Designing a minibinder against a Marinimicrobia ferredoxin

The target was a 2Fe-2S ferredoxin from a Marinimicrobia bacterium.

Target sequence: MKKNNLYRKHVFVCTNERNSESQQSCGKIGSELRFFLKQEMAKRGLNKEIRINKSGCLGQCSKGPCYVIYPNQEWHFNIDMDQSEKILNEILE

Starting binder: GKLDKSLVKKTVALIDEQLAKIDPSEKKNNYVIYNLFSAKIALIEDDEDEREDLRFYYEYLLEYRDEFGISDKLIDALKEAVNQ

Here is the predicted structure of the unmutated complex.
């Protein structure tokens, strides 16, 4: 295999709006984060290098809003939009 | 262009079966998990811009099928999906 991953970074943001018992949901914060990151990739012309996908439940909703970055499986939990610029800068590295 | 819905359901179920056999805490499994998960999302989310990516995921899984024990049923289902 000459290439193991299609994008340098492929980010999957949980946008699942279904709540468990906690009242917290990945969905609203995840949707806002995904929208912000996707716009920032487009502004910078990075869509072929860095992919921002929405996803359903990633199986980690009990840990708050989350996303994962492939290929290295970098999990990030308990996300709030006041972290958006920090998250963006880390993805851009 | 839409993928056949019964093929999508079948293929996603086969991907889930395969993922359940793979230890995600083992770093050596990062790429096979990525390609399985990405294929699943490409089939489910119906994002037109990402359907072309399905061929890449299929070709990876075909190449490494023996190493990770990827079922013939899953390979055949992905091949069918890629050729729709």
């Amino acid at each position: 295999m000459k290439k193991n991953n299609l994008y340098r970074k492929h980010v999957f943001v949980c946008t699942n709006e279904r709540n468990s018992e906690s009242q917290q949901s990945c969905g609203k914060i995840g949707s806002e984060l995904r929208f912000f990151l996707k716009q920032e990739m487009a502004k910078r012309g990075l869509n072929k290098e860095i992919r921002i996908n929405k996803s359903g439940c990633l199986g980690q909703c009990s840990k708050g809003p989350c996303y994962v970055i492939y290929p290295n499986q970098e999990w990030h939990f308990n996300i709030d939009m006041d972290q958006s610029e920090k998250i963006l800068n880390e993805i851009l590295e | 262009g839409k993928l056949d819905k019964s093929l999508v359901k079948k293929t996603v179920a086969l991907i889930d079966e395969q993922l359940a056999k793979i230890d995600p805490s083992e770093k050596k499994n990062n790429y096979v998990i990525y390609n399985l998960f990405s294929a699943k999302i490409a089939l489910i989310e119906d994002d037109e811009d990402e359907r072309e990516d399905l061929r890449f995921y299929y070709e990876y899984l075909l190449e490494y099928r023996d190493e990770f024990g990827i079922s013939d049923k899953l390979i055949d289902a992905l091949k069918e999906a890629v050729n729709q």

All structures and outcomes here were computed, and none was checked by experiment.

1. The first mutant was Asn30→His/Phe37→Lys/Ser38→Lys, in the binder's second helix. Asn30 had hydrogen-bonded to target Gln73, Phe37 had packed against target Phe12 and Leu58, and Ser38 had grazed target His10 and Phe12. With these swaps, predicted binding appeared greatly diminished. No reliable pose emerged. Burying charge is costly, so two lysines probably suited this largely nonpolar patch poorly.

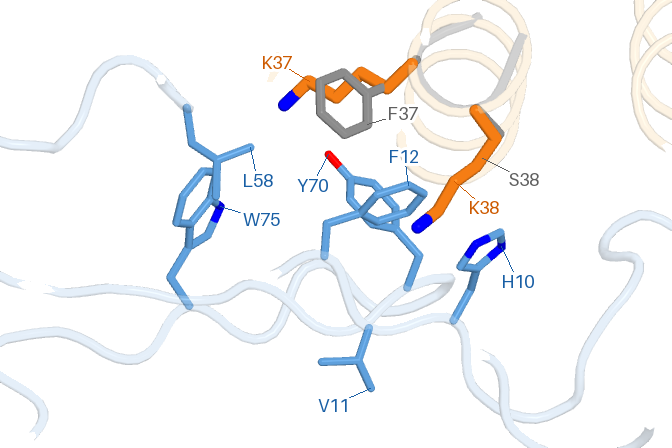
Ser38→Lys and Phe37→Lys laid onto the earlier pose near target His10, Phe12 and Leu58, with old side chains gray, new ones orange and target residues blue. These views use one predicted model apiece and draw its polar contacts as dashes; the description keeps to bonds found in a majority of the models.

2. Tyr31→Phe/Phe37→Glu/Ile41→Ala altered the same helix. Tyr31 had rested on target Asn4, Asn5 and Pro71, while Phe37 and Ile41 had both covered target Phe12. The model suggested that this mutant might well bind far less tightly than the starting design. Its position on the target was uncertain. A charge replacing the ring at 37 was again a plausible cause.

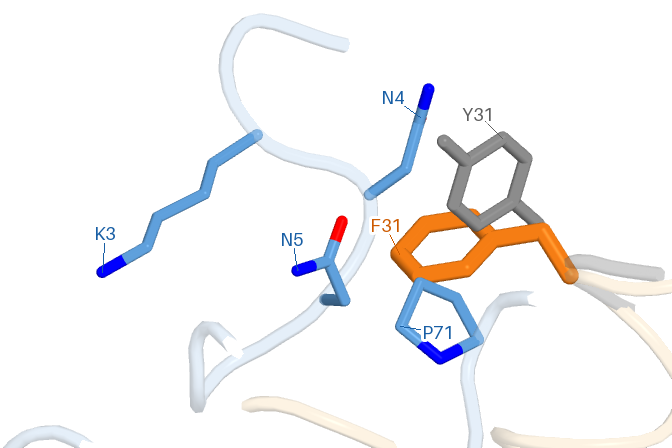
Tyr31→Phe laid onto the earlier pose near target Asn4, Asn5 and Pro71.

3. Tyr31→Phe/Tyr60→Leu replaced two binder tyrosines that had packed against target Asn4, one from the second helix and one from the third. Predicted affinity declined from that of the starting design. The complex could not be modelled with confidence. Both swaps removed a hydroxyl near a polar stretch of the target, although neither tyrosine had shown a hydrogen bond to it.

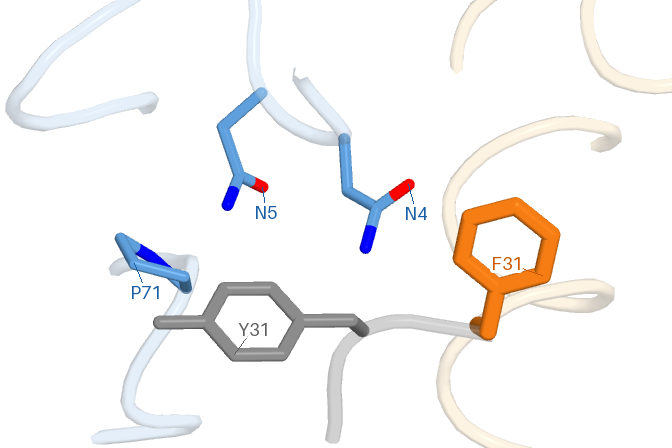
Tyr31→Phe beside target Asn4, Asn5 and Pro71.

4. In Lys27→Thr/Phe37→Leu/Phe56→Leu, binder Lys27 had held no steady contact, Phe37 had covered target Phe12 and Leu58, and Phe56 had lain along target Lys3 through Leu6. The expectation from the model was much weaker binding, with no dependable pose. Leucine preserved nonpolar character, so the broad ring at 37 may itself have mattered, though the other swaps could have shared the blame.

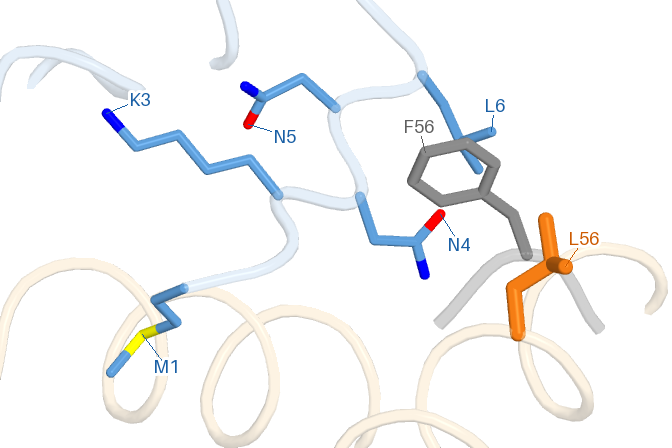
Phe56→Leu beside target Lys3, Asn4, Asn5 and Leu6.

5. Next came Glu45→Tyr/Glu63→Gln/Tyr64→Ala. Binder Glu45 had packed against target Lys54, while Glu63 and Tyr64 had only brushed target Met1 and Asn4, respectively. In their presence, modelled binding appeared diminished, and the binder found no clear placement. Removing two acids may have reduced attraction to a target face rich in lysine and arginine.

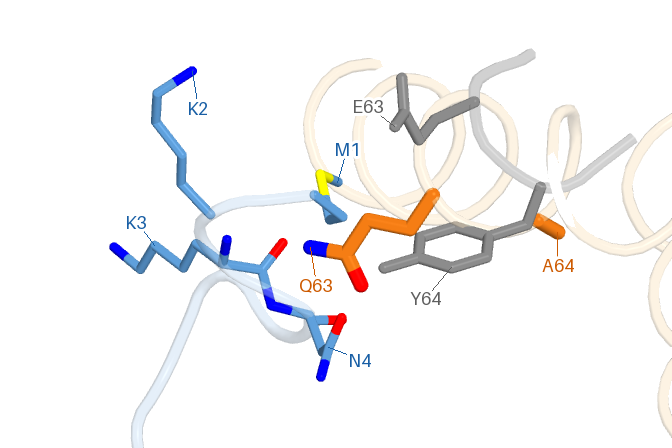
Glu63→Gln and Tyr64→Ala laid onto the earlier pose near target Met1 through Asn4.

6. Glu45→Trp/Asp53→Val/Tyr60→Leu changed binder residues that had touched target Lys54, Leu6 and Tyr7, and Asn4, respectively. This mutant was predicted to bind far less tightly than the starting design. No trustworthy pose was obtained. Valine could not reproduce the hydrogen bond from Asp53 to target Tyr7, and tryptophan put bulk in place of charge, so either may have contributed.

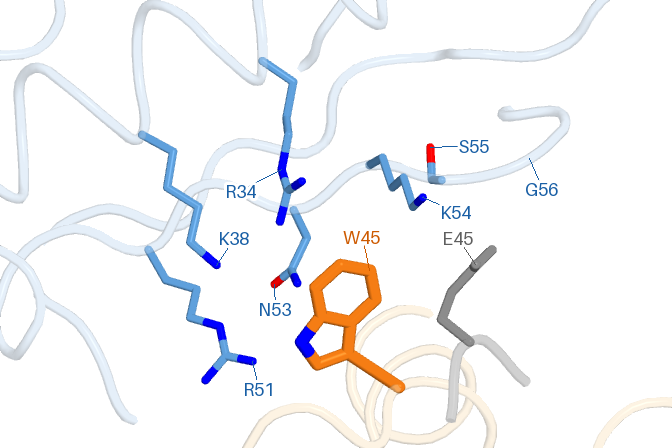
Glu45→Trp near target Arg34, Lys38 and Lys54.

7. In Ile22→Leu/Asp49→Glu/Asp53→Leu, the binder's loop residue Ile22 had lacked a lasting contact, Asp49 had skimmed target Arg51, and Asp53 had hydrogen-bonded to target Tyr7. Computed affinity fell below that of the starting design, and the pose was unresolved. Two swaps were conservative, making the nonpolar residue at 53 the likeliest suspect.

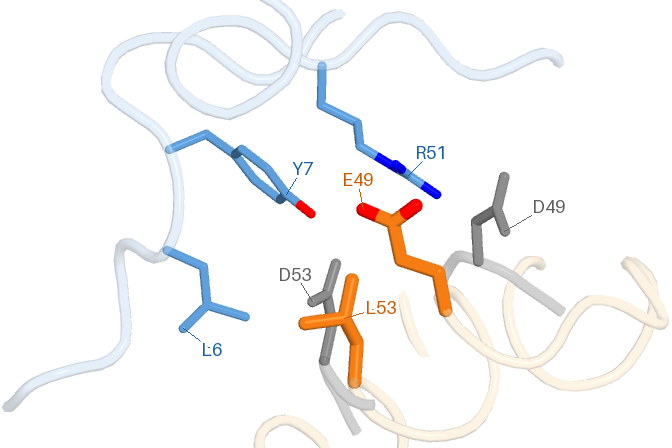
Asp53→Leu and Asp49→Glu near target Leu6, Tyr7 and Arg51.

8. Phe56→Tyr/Glu63→Asp lay in the binder's third helix, where Phe56 had spanned target Lys3 through Leu6 and Glu63 had grazed target Met1. The prediction was that the pair weakened binding. Tyr56 retained only target Leu6, and Asp63 had no steady partner. Binder Ile41 gained target Asn53, but Tyr34 lost target Asn5, and Asn35 lost its hydrogen bond to the target's Asn4 backbone. The grip on the target's N-terminal loop had apparently loosened.

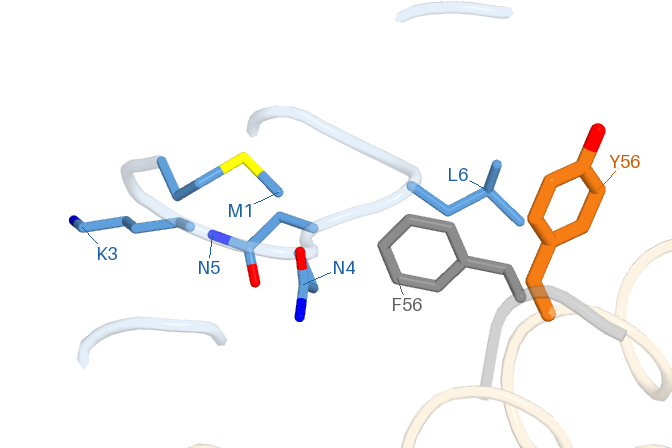
Phe56→Tyr beside target Lys3, Asn4, Asn5 and Leu6.

9. Glu50→Asp/Tyr57→Ser also lay in the third helix. Glu50 had formed a salt bridge with target Arg51 and a hydrogen bond to target Asn53, while Tyr57 had lightly touched target Leu6, Tyr7 and His10. With this pair, predicted binding appeared enhanced, and the mutant became the best design so far, the parent for what followed.

Asp50 kept only the salt bridge, and Ser57 made no steady contact. Binder Ile41 gained target Ser55, the Asp49 backbone hydrogen-bonded to target Arg51, and Glu52 packed against target Leu6, which Asp53 released. Smaller side chains may have let the helix settle more comfortably.

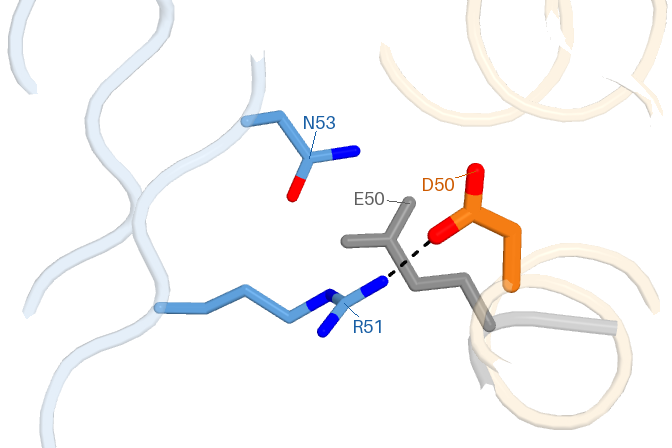
Glu50→Asp beside target Arg51 and Asn53.

10. In Leu19→Arg/Asp49→Glu/Tyr60→Phe, binder Leu19 had made no steady target contact, the Asp49 backbone had hydrogen-bonded to target Arg51, and Tyr60 had rested on target Asn4. The model indicated looser binding than for the best design so far. Yet Glu49 formed salt bridges with target Lys38 and Arg51, and Phe60 still met Asn4. These contacts did not explain the decline. Arg19, still without a partner, may have disturbed the binder's own first helix.

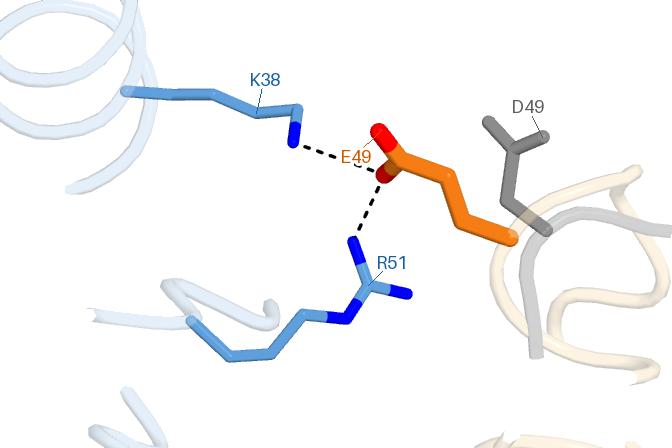
Asp49→Glu beside target Lys38 and Arg51.

11. Tyr31→Met/Ser38→Gly/Glu63→Asp followed. Binder Tyr31 had covered target Asn4, Asn5 and Pro71, Ser38 had brushed target His10 and Phe12, and Glu63 had packed against target Lys2. Predicted affinity declined from the best design so far. Met31 kept only Pro71, and Gly38 barely reached Phe12. Binder Asp63 and Asp49 gained salt bridges to target Lys3 and Arg51, but Tyr34, Asn35 and Phe37 lost contacts with target Asn5, Asn4 and Tyr70, respectively. The new charge pairs apparently could not offset a loosened second helix, which glycine may also have destabilized.

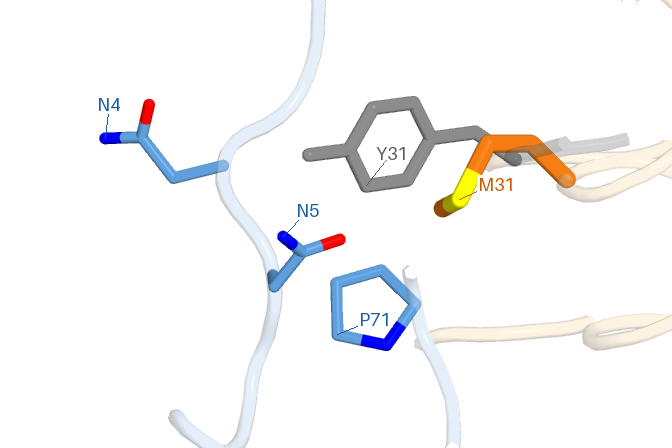
Tyr31→Met beside target Asn4, Asn5 and Pro71.

12. Tyr31→Phe/Tyr34→Ile/Tyr60→His replaced three binder tyrosines. Tyr31 and Tyr60 had flanked target Asn4, while Tyr34 had packed against target Asn5, His10, Phe12 and Tyr70 and hydrogen-bonded to His10. The swaps were expected to weaken binding sharply, and no convincing pose remained. Isoleucine offered neither a flat ring nor a hydroxyl, which probably mattered at so central a position.

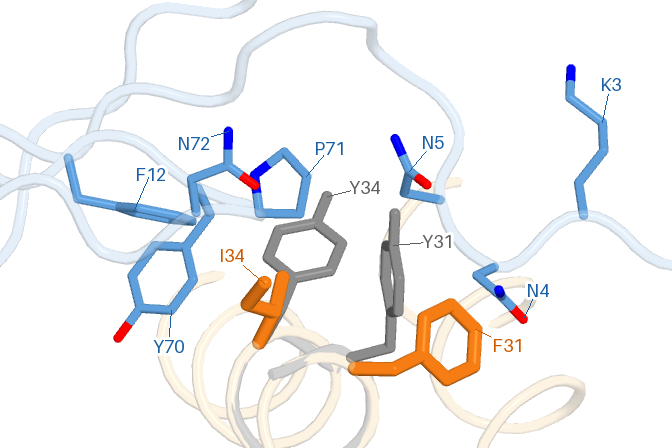
Tyr34→Ile and Tyr31→Phe laid onto the earlier pose near target Asn5, Phe12, Tyr70 and Pro71.

13. In Ile33→Val/Phe56→Asn/Glu59→Arg, binder Ile33 had grazed target Tyr70 and Gln73, Phe56 had lain along target Lys3 through Leu6, and Glu59 had lacked a steady partner. With these swaps, computed binding appeared diminished. Asn56 touched target Asn4 and Leu6 and hydrogen-bonded to the Asn4 backbone, and new hydrogen bonds reached target Pro71 and Gln73. However, binder Tyr31 and Asn35 lost Asn4, and Asp49 lost its backbone bond to target Arg51. Arg59 made no steady contact but may have been unfavorable near the target's N-terminal lysines.

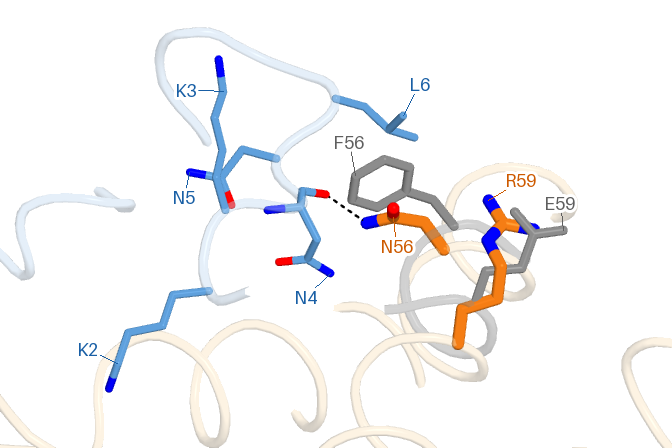
Phe56→Asn and Glu59→Arg near target Lys2 through Leu6.

14. Leu19→Ile/Asp50→Glu/Phe56→Asp altered a binder residue without steady target contact, the salt-bridge partner of target Arg51, and the ring along target Lys3 through Leu6. This mutant was modelled as binding far less tightly than the best design so far, with no credible pose. Glu50 had been tolerated in the starting design, so a charge beside the nonpolar target Leu6 seemed the more likely problem.

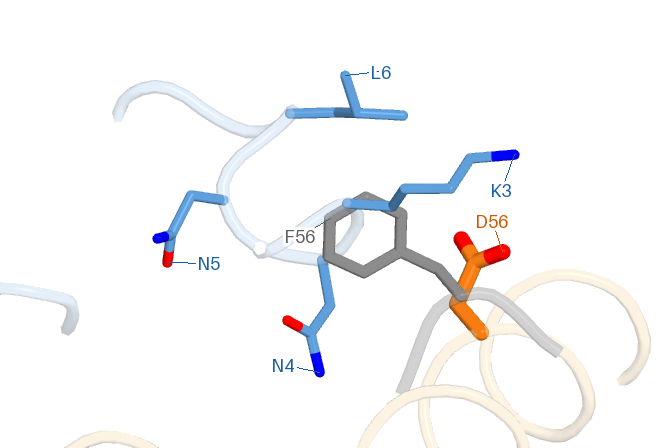
Phe56→Asp near target Lys3 through Leu6.

15. In Tyr31→Ser/Tyr34→Val/Tyr64→Leu, binder Tyr31 had covered target Asn4, Asn5 and Pro71, Tyr34 had nestled among target Asn5, His10, Phe12 and Tyr70, and Tyr64 had skimmed target Asn4. Predicted affinity dropped steeply from the best design so far, and the placement was uncertain. Like isoleucine, valine at 34 probably left the central patch poorly filled and His10 without its hydrogen-bond partner.

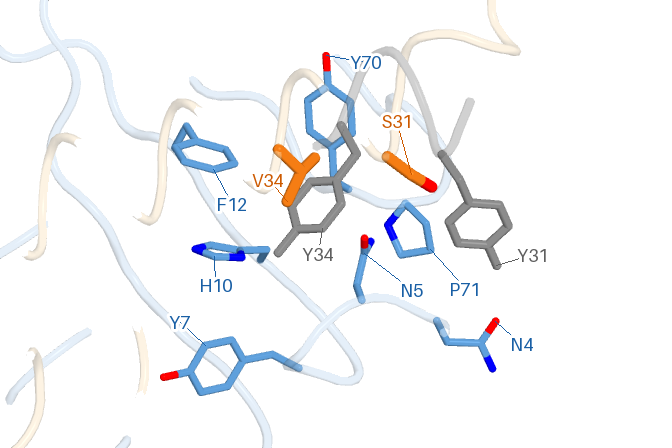
Tyr34→Val and Tyr31→Ser near target Asn5, His10, Phe12 and Tyr70.

16. Ile41→Ala/Phe56→Pro/Tyr60→Phe changed binder residues that had packed against target Phe12 and Ser55, Lys3 through Leu6, and Asn4, respectively. The model's estimate was that binding strengthened, and this mutant was carried forward as the best design so far.

The pose shifted. Ala41 met target Phe12 and Asn53, Pro56 only brushed target Asn4 and Leu6, and Phe60 moved onto target Met1. Binder Tyr31 left its old partners and gained target Lys3, Asn35 hydrogen-bonded to target Asn4, and Phe37 gained target Val68. Less bulk at 41 and 56, perhaps with a proline-induced bend, may have allowed a better fit. The swaps at 41 and 60 had each appeared in a losing mutant, so context probably mattered.

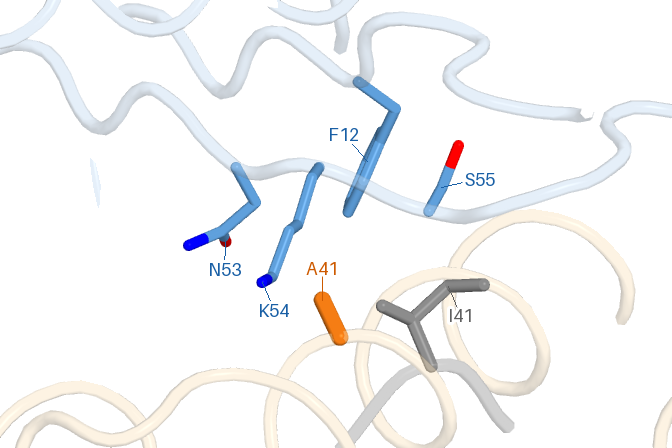
Ile41→Ala beside target Phe12, Asn53, Lys54 and Ser55.

17. In Leu7→Phe/Tyr31→Gln/Asp47→Asn, binder Leu7 had made no steady target contact, Tyr31 now rested on target Met1 and Lys3, and the loop residue Asp47 had formed a salt bridge with target Lys38. With these swaps, predicted binding appeared enhanced, and all three were kept.

Gln31 packed against target Lys3 and hydrogen-bonded to Asn4 and Asn5, while Phe7 and Asn47 had no steady partners. Binder Asp49 gained a salt bridge to target Arg51, and Phe60 gained target Asn4, though Glu45 lost its bridge to target Lys38 and Lys40 its bond to the target's Ser55 backbone. An amide can both donate and accept hydrogen bonds, which plausibly suited the two asparagines.

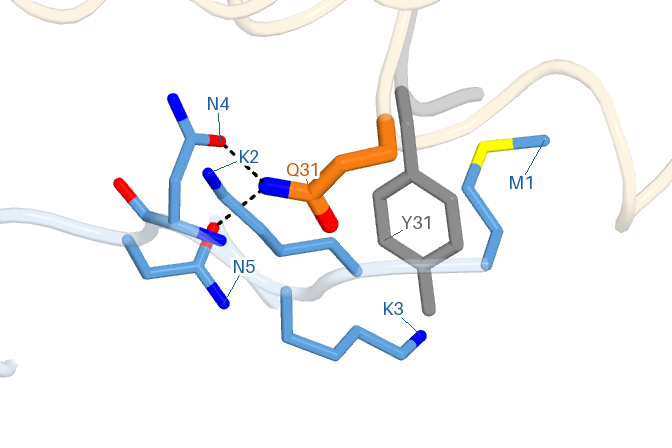
Tyr31→Gln beside target Lys3, Asn4 and Asn5.

The best design overall combined the swaps of mutants 9, 16 and 17. It had a confidently modelled interface and was predicted to bind far better than the start.

Final binder: GKLDKSFVKKTVALIDEQLAKIDPSEKKNNQVIYNLFSAKAALIEDNEDDREDLRPSYEFLLEYRDEFGISDKLIDALKEAVNQ

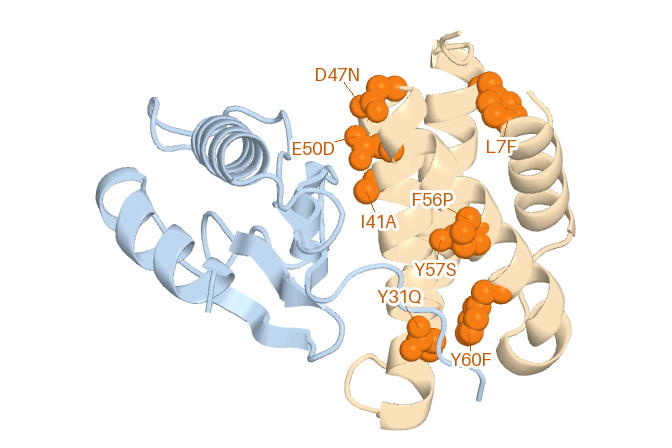
The final complex, with the target pale blue, the binder pale orange and side chains that differ from the start as orange spheres.

No swap was tested alone, so the lessons remain inferences. At the center, the predictions favored aromatic rings: binder Phe37 against target Phe12, Leu58, Val68, Tyr70 and Trp75, and Tyr34 hydrogen-bonded to target His10, with small Ser38 and Ala41 alongside. They favored acids at binder 45, 49 and 50, facing target Arg34, Lys38, Lys48 and Arg51, and Asp53 for target Tyr7. Along the target's N-terminal loop, they favored binder amides at 31 and 35 for Asn4 and Asn5, compact Pro56 by Leu6, rings at 60, 64 and 68 on Met1, and Glu63 for Lys2. They disfavored mutants that placed charge at binder 37, 38 or 56, removed the ring at 34 or 37, or traded the acids at 45 and 53 for hydrophobic side chains.